# Designing a minibinder for a bacterial HEPN domain protein

The target is a bacterial HEPN domain protein: MADIKLVKEWFQYASNDLIIAQHAINDVYPKLLEIACYHCQQSAEKSLKGYLFFKDIEPPKKHDLRLLNSLCLELDKAFEVIRPYCADLTGYGVLTRYPNELDVDEAITKSVLDKAKQVYDFCLMKVSIVEIEMAEKENE

The starting binder is: GEEEDRREDFRIFKRIVKEEFEALIARAERALERGNEELLEKLARLFKMMFEFYLSIGERMGGEGPTDDDLEDLLASMEDSLADLIERARRRRQ

Predicted complex (target, then binder):
């Protein structure tokens, strides 16, 4: 198993992305919707990579959330639950260099943020299960 | 049709949820057998996290299709199973 402290840093960085995304929607004028969506994708990417790293699988140097989720599915079929979210989020992984490339509004962005939170929560939940499994083995 | 596909997706989701909570209950049963109360506490917190997470997703999937009542009944049954295990752990200490 990978160093749990390093894994928790991955999830801290993923959480920071969600915090930034929330602020970009709620607390910044004009609203930074494309940047919020980018950080939503970054949070999901870090969450999935954090899980893979925790399972001693070197995460590929890819931003493709479908690929990352498929690798997680090989380990745990429950990752099927978040597959639609990964598909919806994966396209936001590039800050656009051109205006209007993403075509997002506030409603879409809030939905994107909710999906990213679900991916983060799910991955953290699955790490917690493995930590419990490790504790079981240490006790016998 | 689309309605049948949504019903099938929700059935698959409920099966995944059932398997997830059955695995958690099995872990709790082993923790009880070993007298490991610290582990039982961790599993109770994990149960709450899983319950809230899967209920939230199920509500989104259950729009006008299958009702969230079926999911809520499943989750309530799993909650009762965990509560019973915790009560049995308390009795074993006495």
């Amino acid at each position: 198993m990978a160093d749990i402290k390093l894994v928790k840093e991955w999830f801290q960085y993923a959480s920071n992305d969600l915090i930034i995304a929330q602020h970009a929607i709620n607390d910044v004028y004009p609203k930074l919707l494309e940047i919020a969506c980018y950080h939503c994708q970054q949070s999901a990417e870090k969450s999935l990579k954090g899980y893979l790293f925790f399972k001693d699988i070197e995460p590929p140097k890819k931003h493709d959330l479908r690929l990352l989720n498929s690798l997680c599915l090989e380990l745990d079929k429950a990752f099927e639950v978040i597959r639609p979210y990964c598909a919806d989020l994966t396209g936001y992984g590039v800050l656009t260099r051109y205006p209007n490339e993403l075509d997002v509004d506030e409603a879409i962005t809030k939905s994107v943020l909710d999906k990213a939170k679900q991916v983060y929560d799910f991955c953290l939940m699955k790490v917690s299960i493995v930590e419990i499994e490790m504790a079981e083995k240490e006790n016998e | 049709g689309e309605e049948e596909d949504r019903r099938e997706d929700f059935r698959i989701f409920k099966r995944i949820v059932k398997e997830e909570f059955e695995a958690l209950i099995a872990r709790a049963e082993r923790a009880l057998e070993r007298g490991n109360e610290e582990l039982l506490e961790k599993l109770a917190r994990l149960f709450k996290m899983m319950f809230e997470f899967y209920l939230s997703i199920g509500e989104r999937m259950g729009g006008e299709g299958p009702t969230d009542d079926d999911l809520e009944d499943l989750l309530a049954s799993m909650e009762d199973s965990l509560a019973d295990l915790i009560e049995r752990a308390r009795r074993r200490r006495q």

All structures and binding outcomes here are computed, not measured.

## I16A/R34Q/M49Y

Which is predicted to bind more strongly, I16A/R34Q/M49Y or the starting design?

The starting design, by far. The variant has no reliable pose. Binder I16 originally rests against target A78, E80 and V81, M49 meets target M125, and R34 only grazes target E136. Shrinking one hydrophobic contact while enlarging another may spoil the fit.

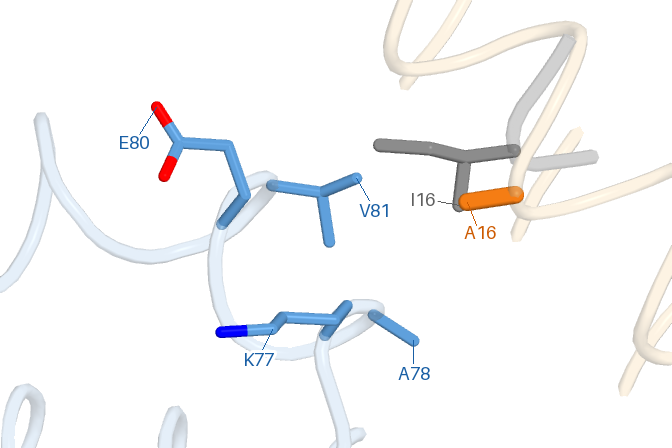
Binder swap I16A near target A78, E80 and V81, with the old side chain gray, the new one orange and target residues blue. Throughout, dashed lines are the polar contacts of just the one model drawn; a bond that most other predictions lack is treated as absent in the text.

## E20R/R60L

If the budget covers only predicted improvements, does E20R/R60L qualify?

It doesn't; predicted binding drops sharply, with no dependable pose. In the current lead, binder E20 forms a salt bridge with target K126, despite lying near the acidic D76, and binder R60 pairs with target D114. Arginine at 20 would plausibly repel K126.

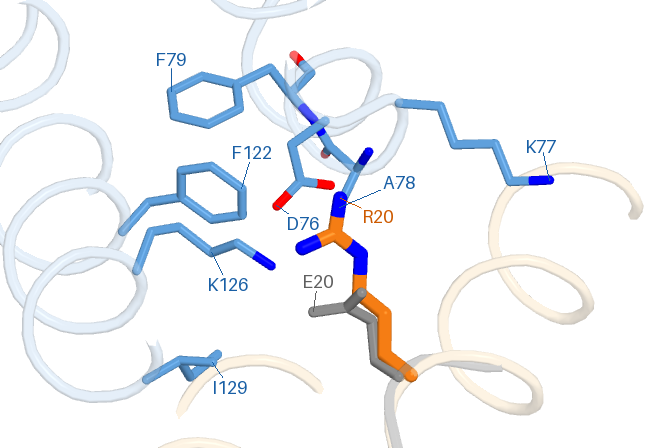
An overlay of E20R near target D76, A78 and K126.

## E20W/R27P/K42M

Would E20W/R27P/K42M be expected to outcompete the current lead?

No, it would plausibly lose badly, and its placement is uncertain. The swaps remove the charges that pair binder E20 with target K126 and binder R27 with target E133. Proline may also disrupt the first helix. Binder K42 has little contact to lose, just brushing target I132.

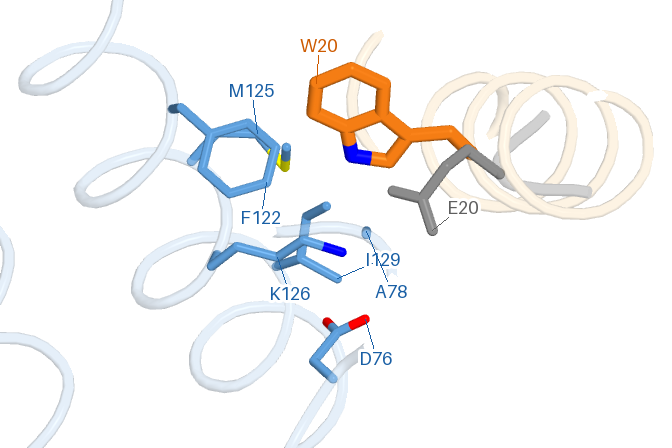
E20W near target D76, A78 and K126.

## R27N/L39I/K42F

Is the binder with R27N/L39I/K42F predicted to be weaker or stronger?

Much weaker, with no trustworthy pose. Asparagine is probably too short to match binder R27's reach along target E133 and E136. The other swaps reshape the binder beside target I132, so the cause cannot be isolated.

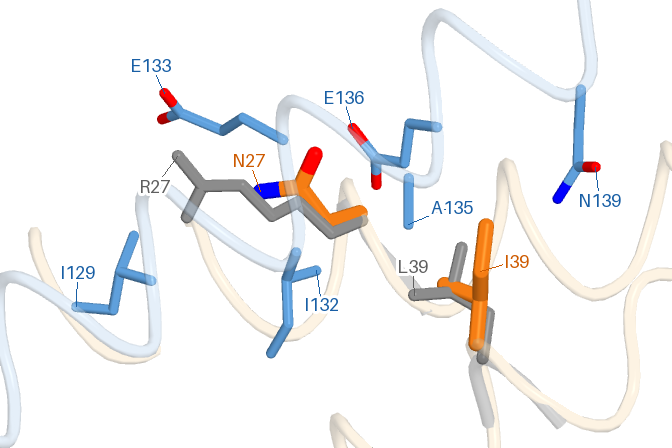
An overlay of R27N and L39I near target I132, E133 and E136.

## E20L/R27S/K42Y

How does E20L/R27S/K42Y rank against the current lead in predicted binding?

Far below it. No convincing complex emerges. The binder again gives up its charged partners for target K126 and E133, and tyrosine adds bulk near target I132. The loss recurs without a proline, which suggests that the side chains themselves matter.

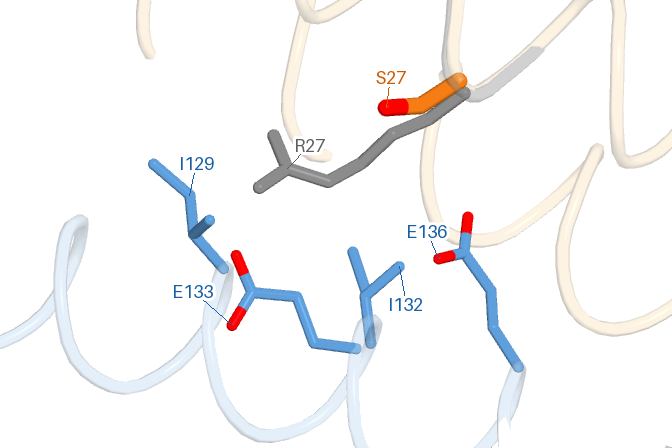
An overlay of R27S near target I132, E133 and E136.

## I16L/L39K/R60Q

Does I16L/L39K/R60Q earn a place in a budget reserved for predicted gains?

It doesn't; modelled binding goes down. Binder K39 gains a salt bridge to target E136, and Q60 trades the bridge to target D114 for a hydrogen bond to target Y85. However, binder L16 meets target K77 instead of A78, E80 and V81. Leaving that patch may cost more than the polar contacts return.

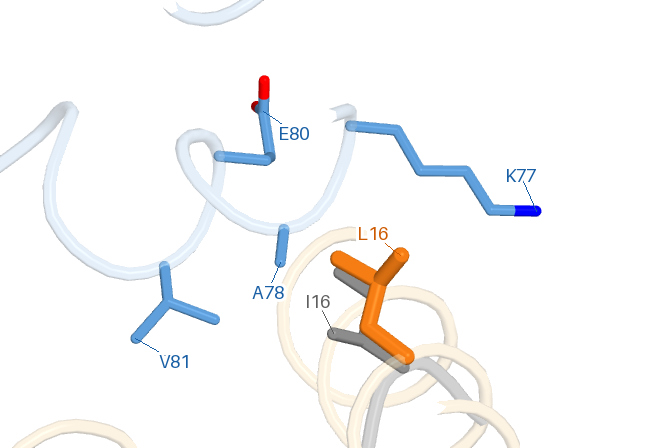
I16L near target K77, A78, E80 and V81.

## E20P/L46Q/S56L/R60M

Is E20P/L46Q/S56L/R60M likely to beat the current lead for the target?

No, it is predicted to lose heavily and finds no clear pose. Proline enters the first helix, and polar glutamine replaces the leucine lying against target I129 and I132. The side chains that bond with target K126, Q118 and D114 also go, leaving several possible causes.

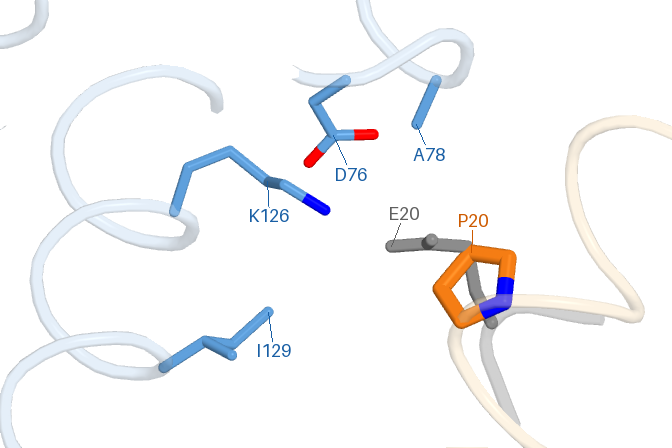
An overlay of E20P near target D76, A78 and K126.

## R6L/R27K/L43A

Weaker or stronger: what is the prediction for R6L/R27K/L43A?

Stronger, and it becomes the current lead. Binder K27 keeps the salt bridge to target E133 and lies against target I132, which the smaller A43 now only skims. Binder L46 gains contact with target S128, while position 6 has no lasting target contact either way. Trimming position 43 may let the helices settle together better, though no swap is tested alone.

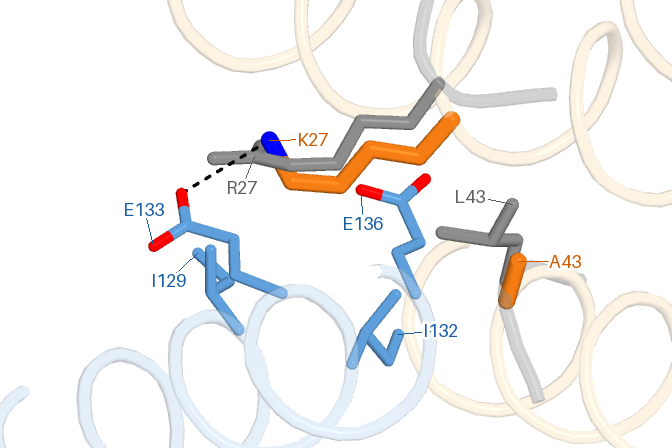
R27K and L43A near target I132, E133 and E136.

## E20V/R30F/L39F/F53H

Which ranks higher in computed binding, E20V/R30F/L39F/F53H or the current lead?

The current lead, by a wide margin. The variant docks elsewhere: binder V20 meets target Y38 and L95, F39 meets target Y29, and H53 hydrogen-bonds to target D17. Losing the bridges to target K126 and E136, along with hydrophobic contact at target F122 and M125, may release it from the original site.

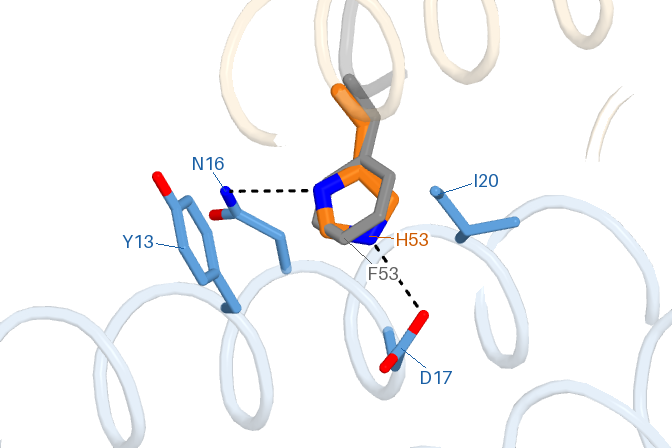
An overlay of F53H near target Y13, N16, D17 and I20.

## M50I/R60N

Is M50I/R60N worth funding if predicted binding has to improve?

No; it falls steeply, and the pose is unresolved. Binder M50 lies against target M125 and I129, whereas R60 in this lead only skirts target D114 and its neighbors. Branched isoleucine may fit poorly where flexible methionine sits, although the asparagine could contribute.

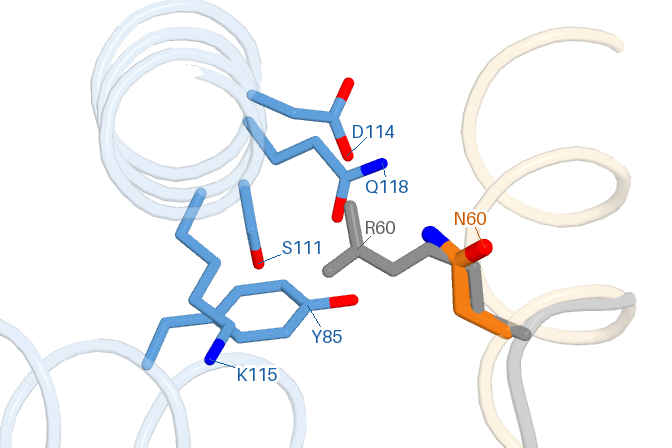
R60N near target Y85, D114, K115 and Q118.

## D5R/F53V

Would D5R/F53V be predicted to win against the current lead?

Yes, plausibly it would, and it takes over as the current lead. Binder V53 retains phenylalanine's contacts with target D121, F122 and M125 but releases Q118. Binder Y54 now reaches target F122, and R60 meets target K115. A smaller side chain may allow closer seating. Position 5 makes no steady target contact, though its charge reversal could help indirectly.

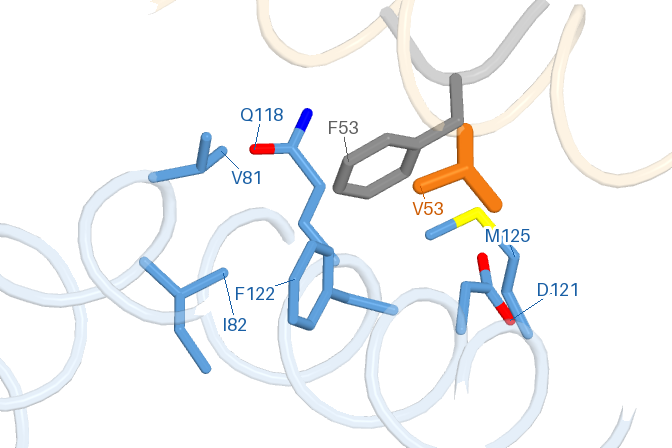
F53V near target Q118, D121, F122 and M125.

## V53L/I57R

Does V53L/I57R come out weaker or stronger in the prediction?

Far weaker. Binder L53 shifts from target D121, F122 and M125 to V81, Y85 and Q118, the patch that I57 normally covers. Binder R57 pairs with target E80 but approaches the like-charged R83. Binder I16 loses target V81 and L46 loses target I132, suggesting that the whole interface slips.

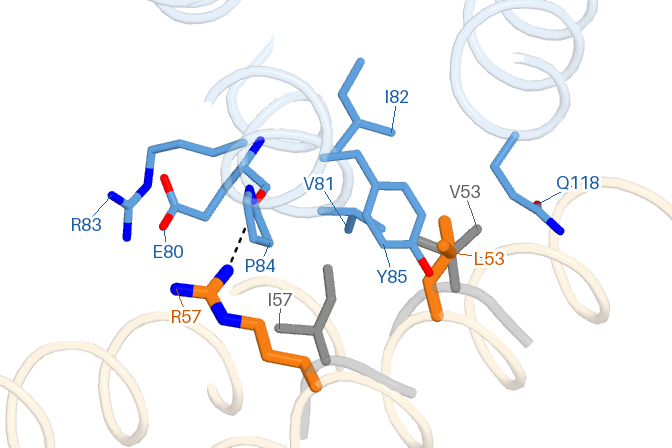
An overlay of V53L and I57R near target E80, V81, R83 and Y85.

## E20Y/V53F

Where does predicted binding place E20Y/V53F relative to the current lead?

Far behind, without a credible pose. Phenylalanine returns beside target F122 and M125, which may undo the earlier gain. Since previous leads dock with F53, however, the likelier cause of the lost pose is tyrosine displacing binder E20 from its pairing with target K126.

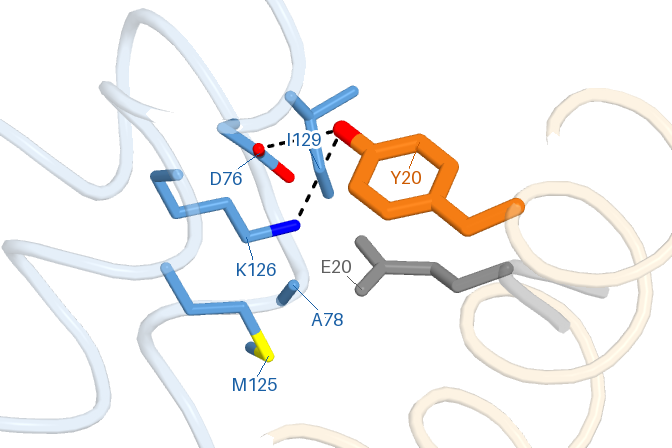
E20Y near target D76, M125 and K126.

## K42V/M49Y/I57L

With room only for predicted gains, does K42V/M49Y/I57L make the cut?

It doesn't; computed binding is far lower and the pose changes. Binder V42 adds target I129 to its contact with I132, but L57 loses hold of target V81, Y85 and Q118. Binder Y49 leaves target L124 for Q118 and F122, still touching M125. Both variants carrying M49Y fare badly, hinting that the ring is awkward here.

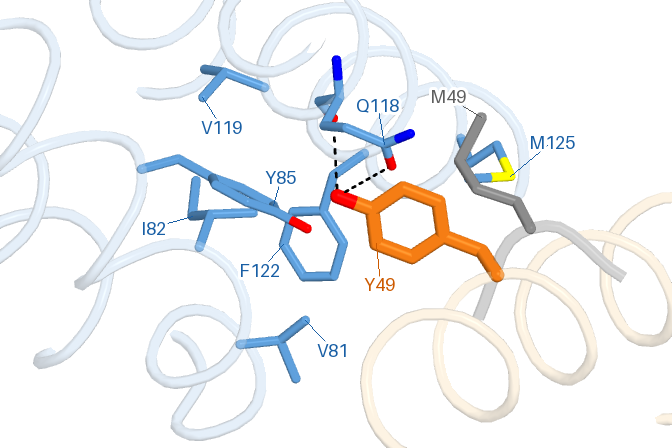
An overlay of M49Y near target Q118, F122 and M125.

## D9R/L39F/K48D/R60A

Should D9R/L39F/K48D/R60A outcompete the current lead, going by the prediction?

Yes, plausibly, and all these swaps carry forward. Binder R9 gains contact with target P84, F39 covers target I132 and E136 as leucine does, and position 48 stays out of steady contact. Binder A60 gives up the bridge to target D114 but also removes a positive charge near target K115. That bridge therefore seems dispensable, and earlier losses involving R60 or L39F may owe more to the accompanying swaps.

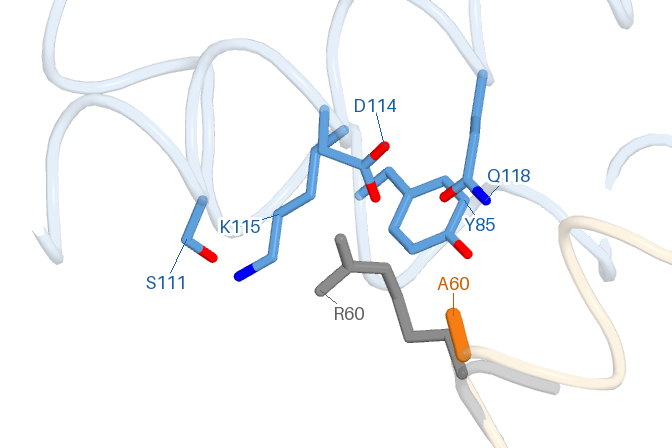
R60A near target Y85, D114, K115 and Q118.

## F13V/K27M/E52R

Is modelled binding weaker or stronger with F13V/K27M/E52R?

Neither; it is about the same, so the current lead stays. Binder V13 still touches target V81, M27 lies along target I132, E133 and E136, and position 52 has no steady partner. Binder I12 and Y54 pick up target E80 and V81, respectively. Methionine's fit suggests that length matters more than charge at 27.

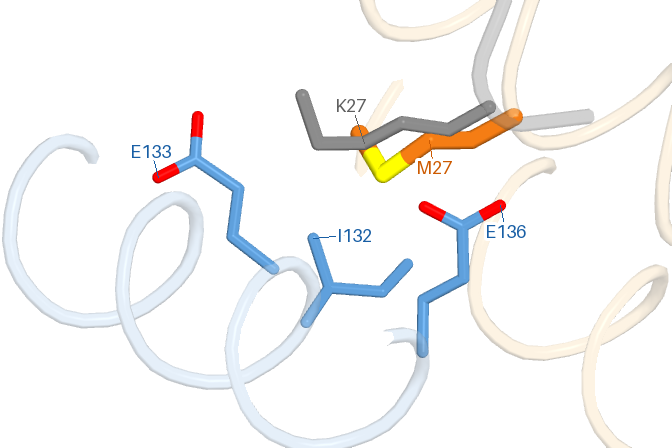
K27M near target I132, E133 and E136.

## I16E/K42R/F47Y

Between I16E/K42R/F47Y and the current lead, which is the stronger predicted binder?

The current lead, and the gap is large. Binder E16 loses target V81 and brings a negative charge close to target D76, a likely penalty. Binder Y54 loses target F122, and S56 its hydrogen bonds to target Q118. Binder R42 rests on target I132 and R5 pairs with target E80, evidently without compensating. Position 47 makes no lasting contact.

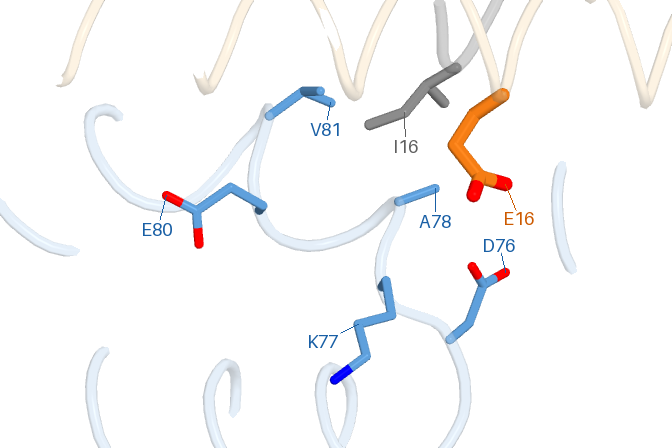
I16E near target D76, A78 and V81.

## R9P/E20R/R30Q

Would a budget limited to predicted improvements cover R9P/E20R/R30Q?

It wouldn't; expected binding plunges, and no firm pose remains. The swaps remove the charges that pair binder E20 with target K126 and binder R30 with target E136. Proline also replaces the arginine touching target P84 and may distort the helix.

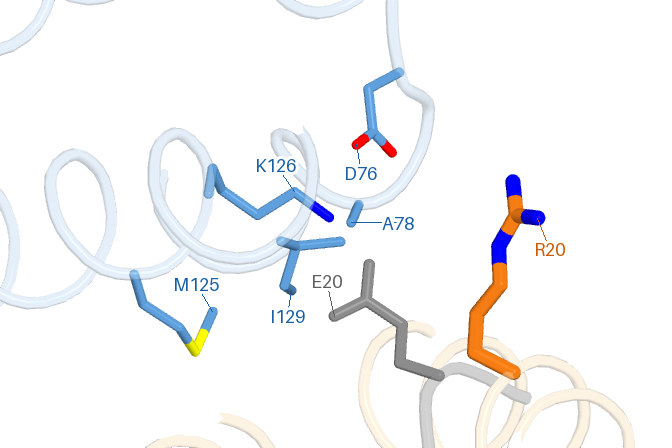
An overlay of E20R near target D76, A78 and K126.

## I16L/E20N/R30L/L46F

Could I16L/E20N/R30L/L46F be expected to displace the current lead?

No, it would plausibly lose by a lot, and it cannot be placed reliably. Neutral side chains cannot keep the salt bridges to target K126 and E136. Leucine alters the fit at target A78 and V81, and phenylalanine may crowd target S128, I129 and I132.

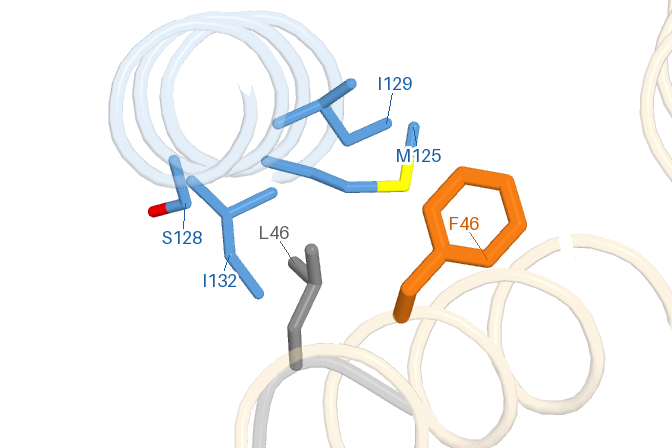
An overlay of L46F near target S128, I129 and I132.

## What the predictions favor for this target

The best design comes from the D9R/L39F/K48D/R60A step and carries D5R/R6L/D9R/R27K/L39F/L43A/K48D/F53V/R60A overall. It is predicted to bind far better than the start, with a confidently modelled interface.

Its sequence is: GEEERLRERFRIFKRIVKEEFEALIAKAERALERGNEEFLEKAARLFDMMFEVYLSIGEAMGGEGPTDDDLEDLLASMEDSLADLIERARRRRQ

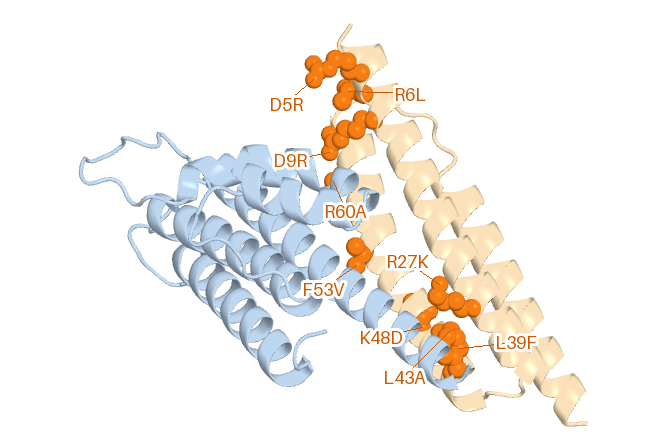
The whole final complex, with the target pale blue, the binder pale orange and side chains that differ from the start as orange spheres.

The predictions favor a closely fitted hydrophobic face. On the binder's second helix, L46, M49, M50, V53 and Y54 cover the target stretch from F122 to I132, centered on M125. Isoleucines at binder 16 and 57 flank target V81, and binder S56 hydrogen-bonds to target Q118.

Around that core, the favored binder has glutamate at 20 for target K126, arginine at 30 for target E136, and a long side chain at 27 beside target E133. Small residues at binder 43, 53 and 60 accompany the gains, as do arginine at 9 and phenylalanine at 39.

The predictions argue against replacing binder E20, R30, I16 or I57, placing aromatic rings at 46 or 49, and putting proline in the first helix. A new salt bridge does not appear to repay lost hydrophobic contact. Because every step combines swaps, each of these preferences remains an inference.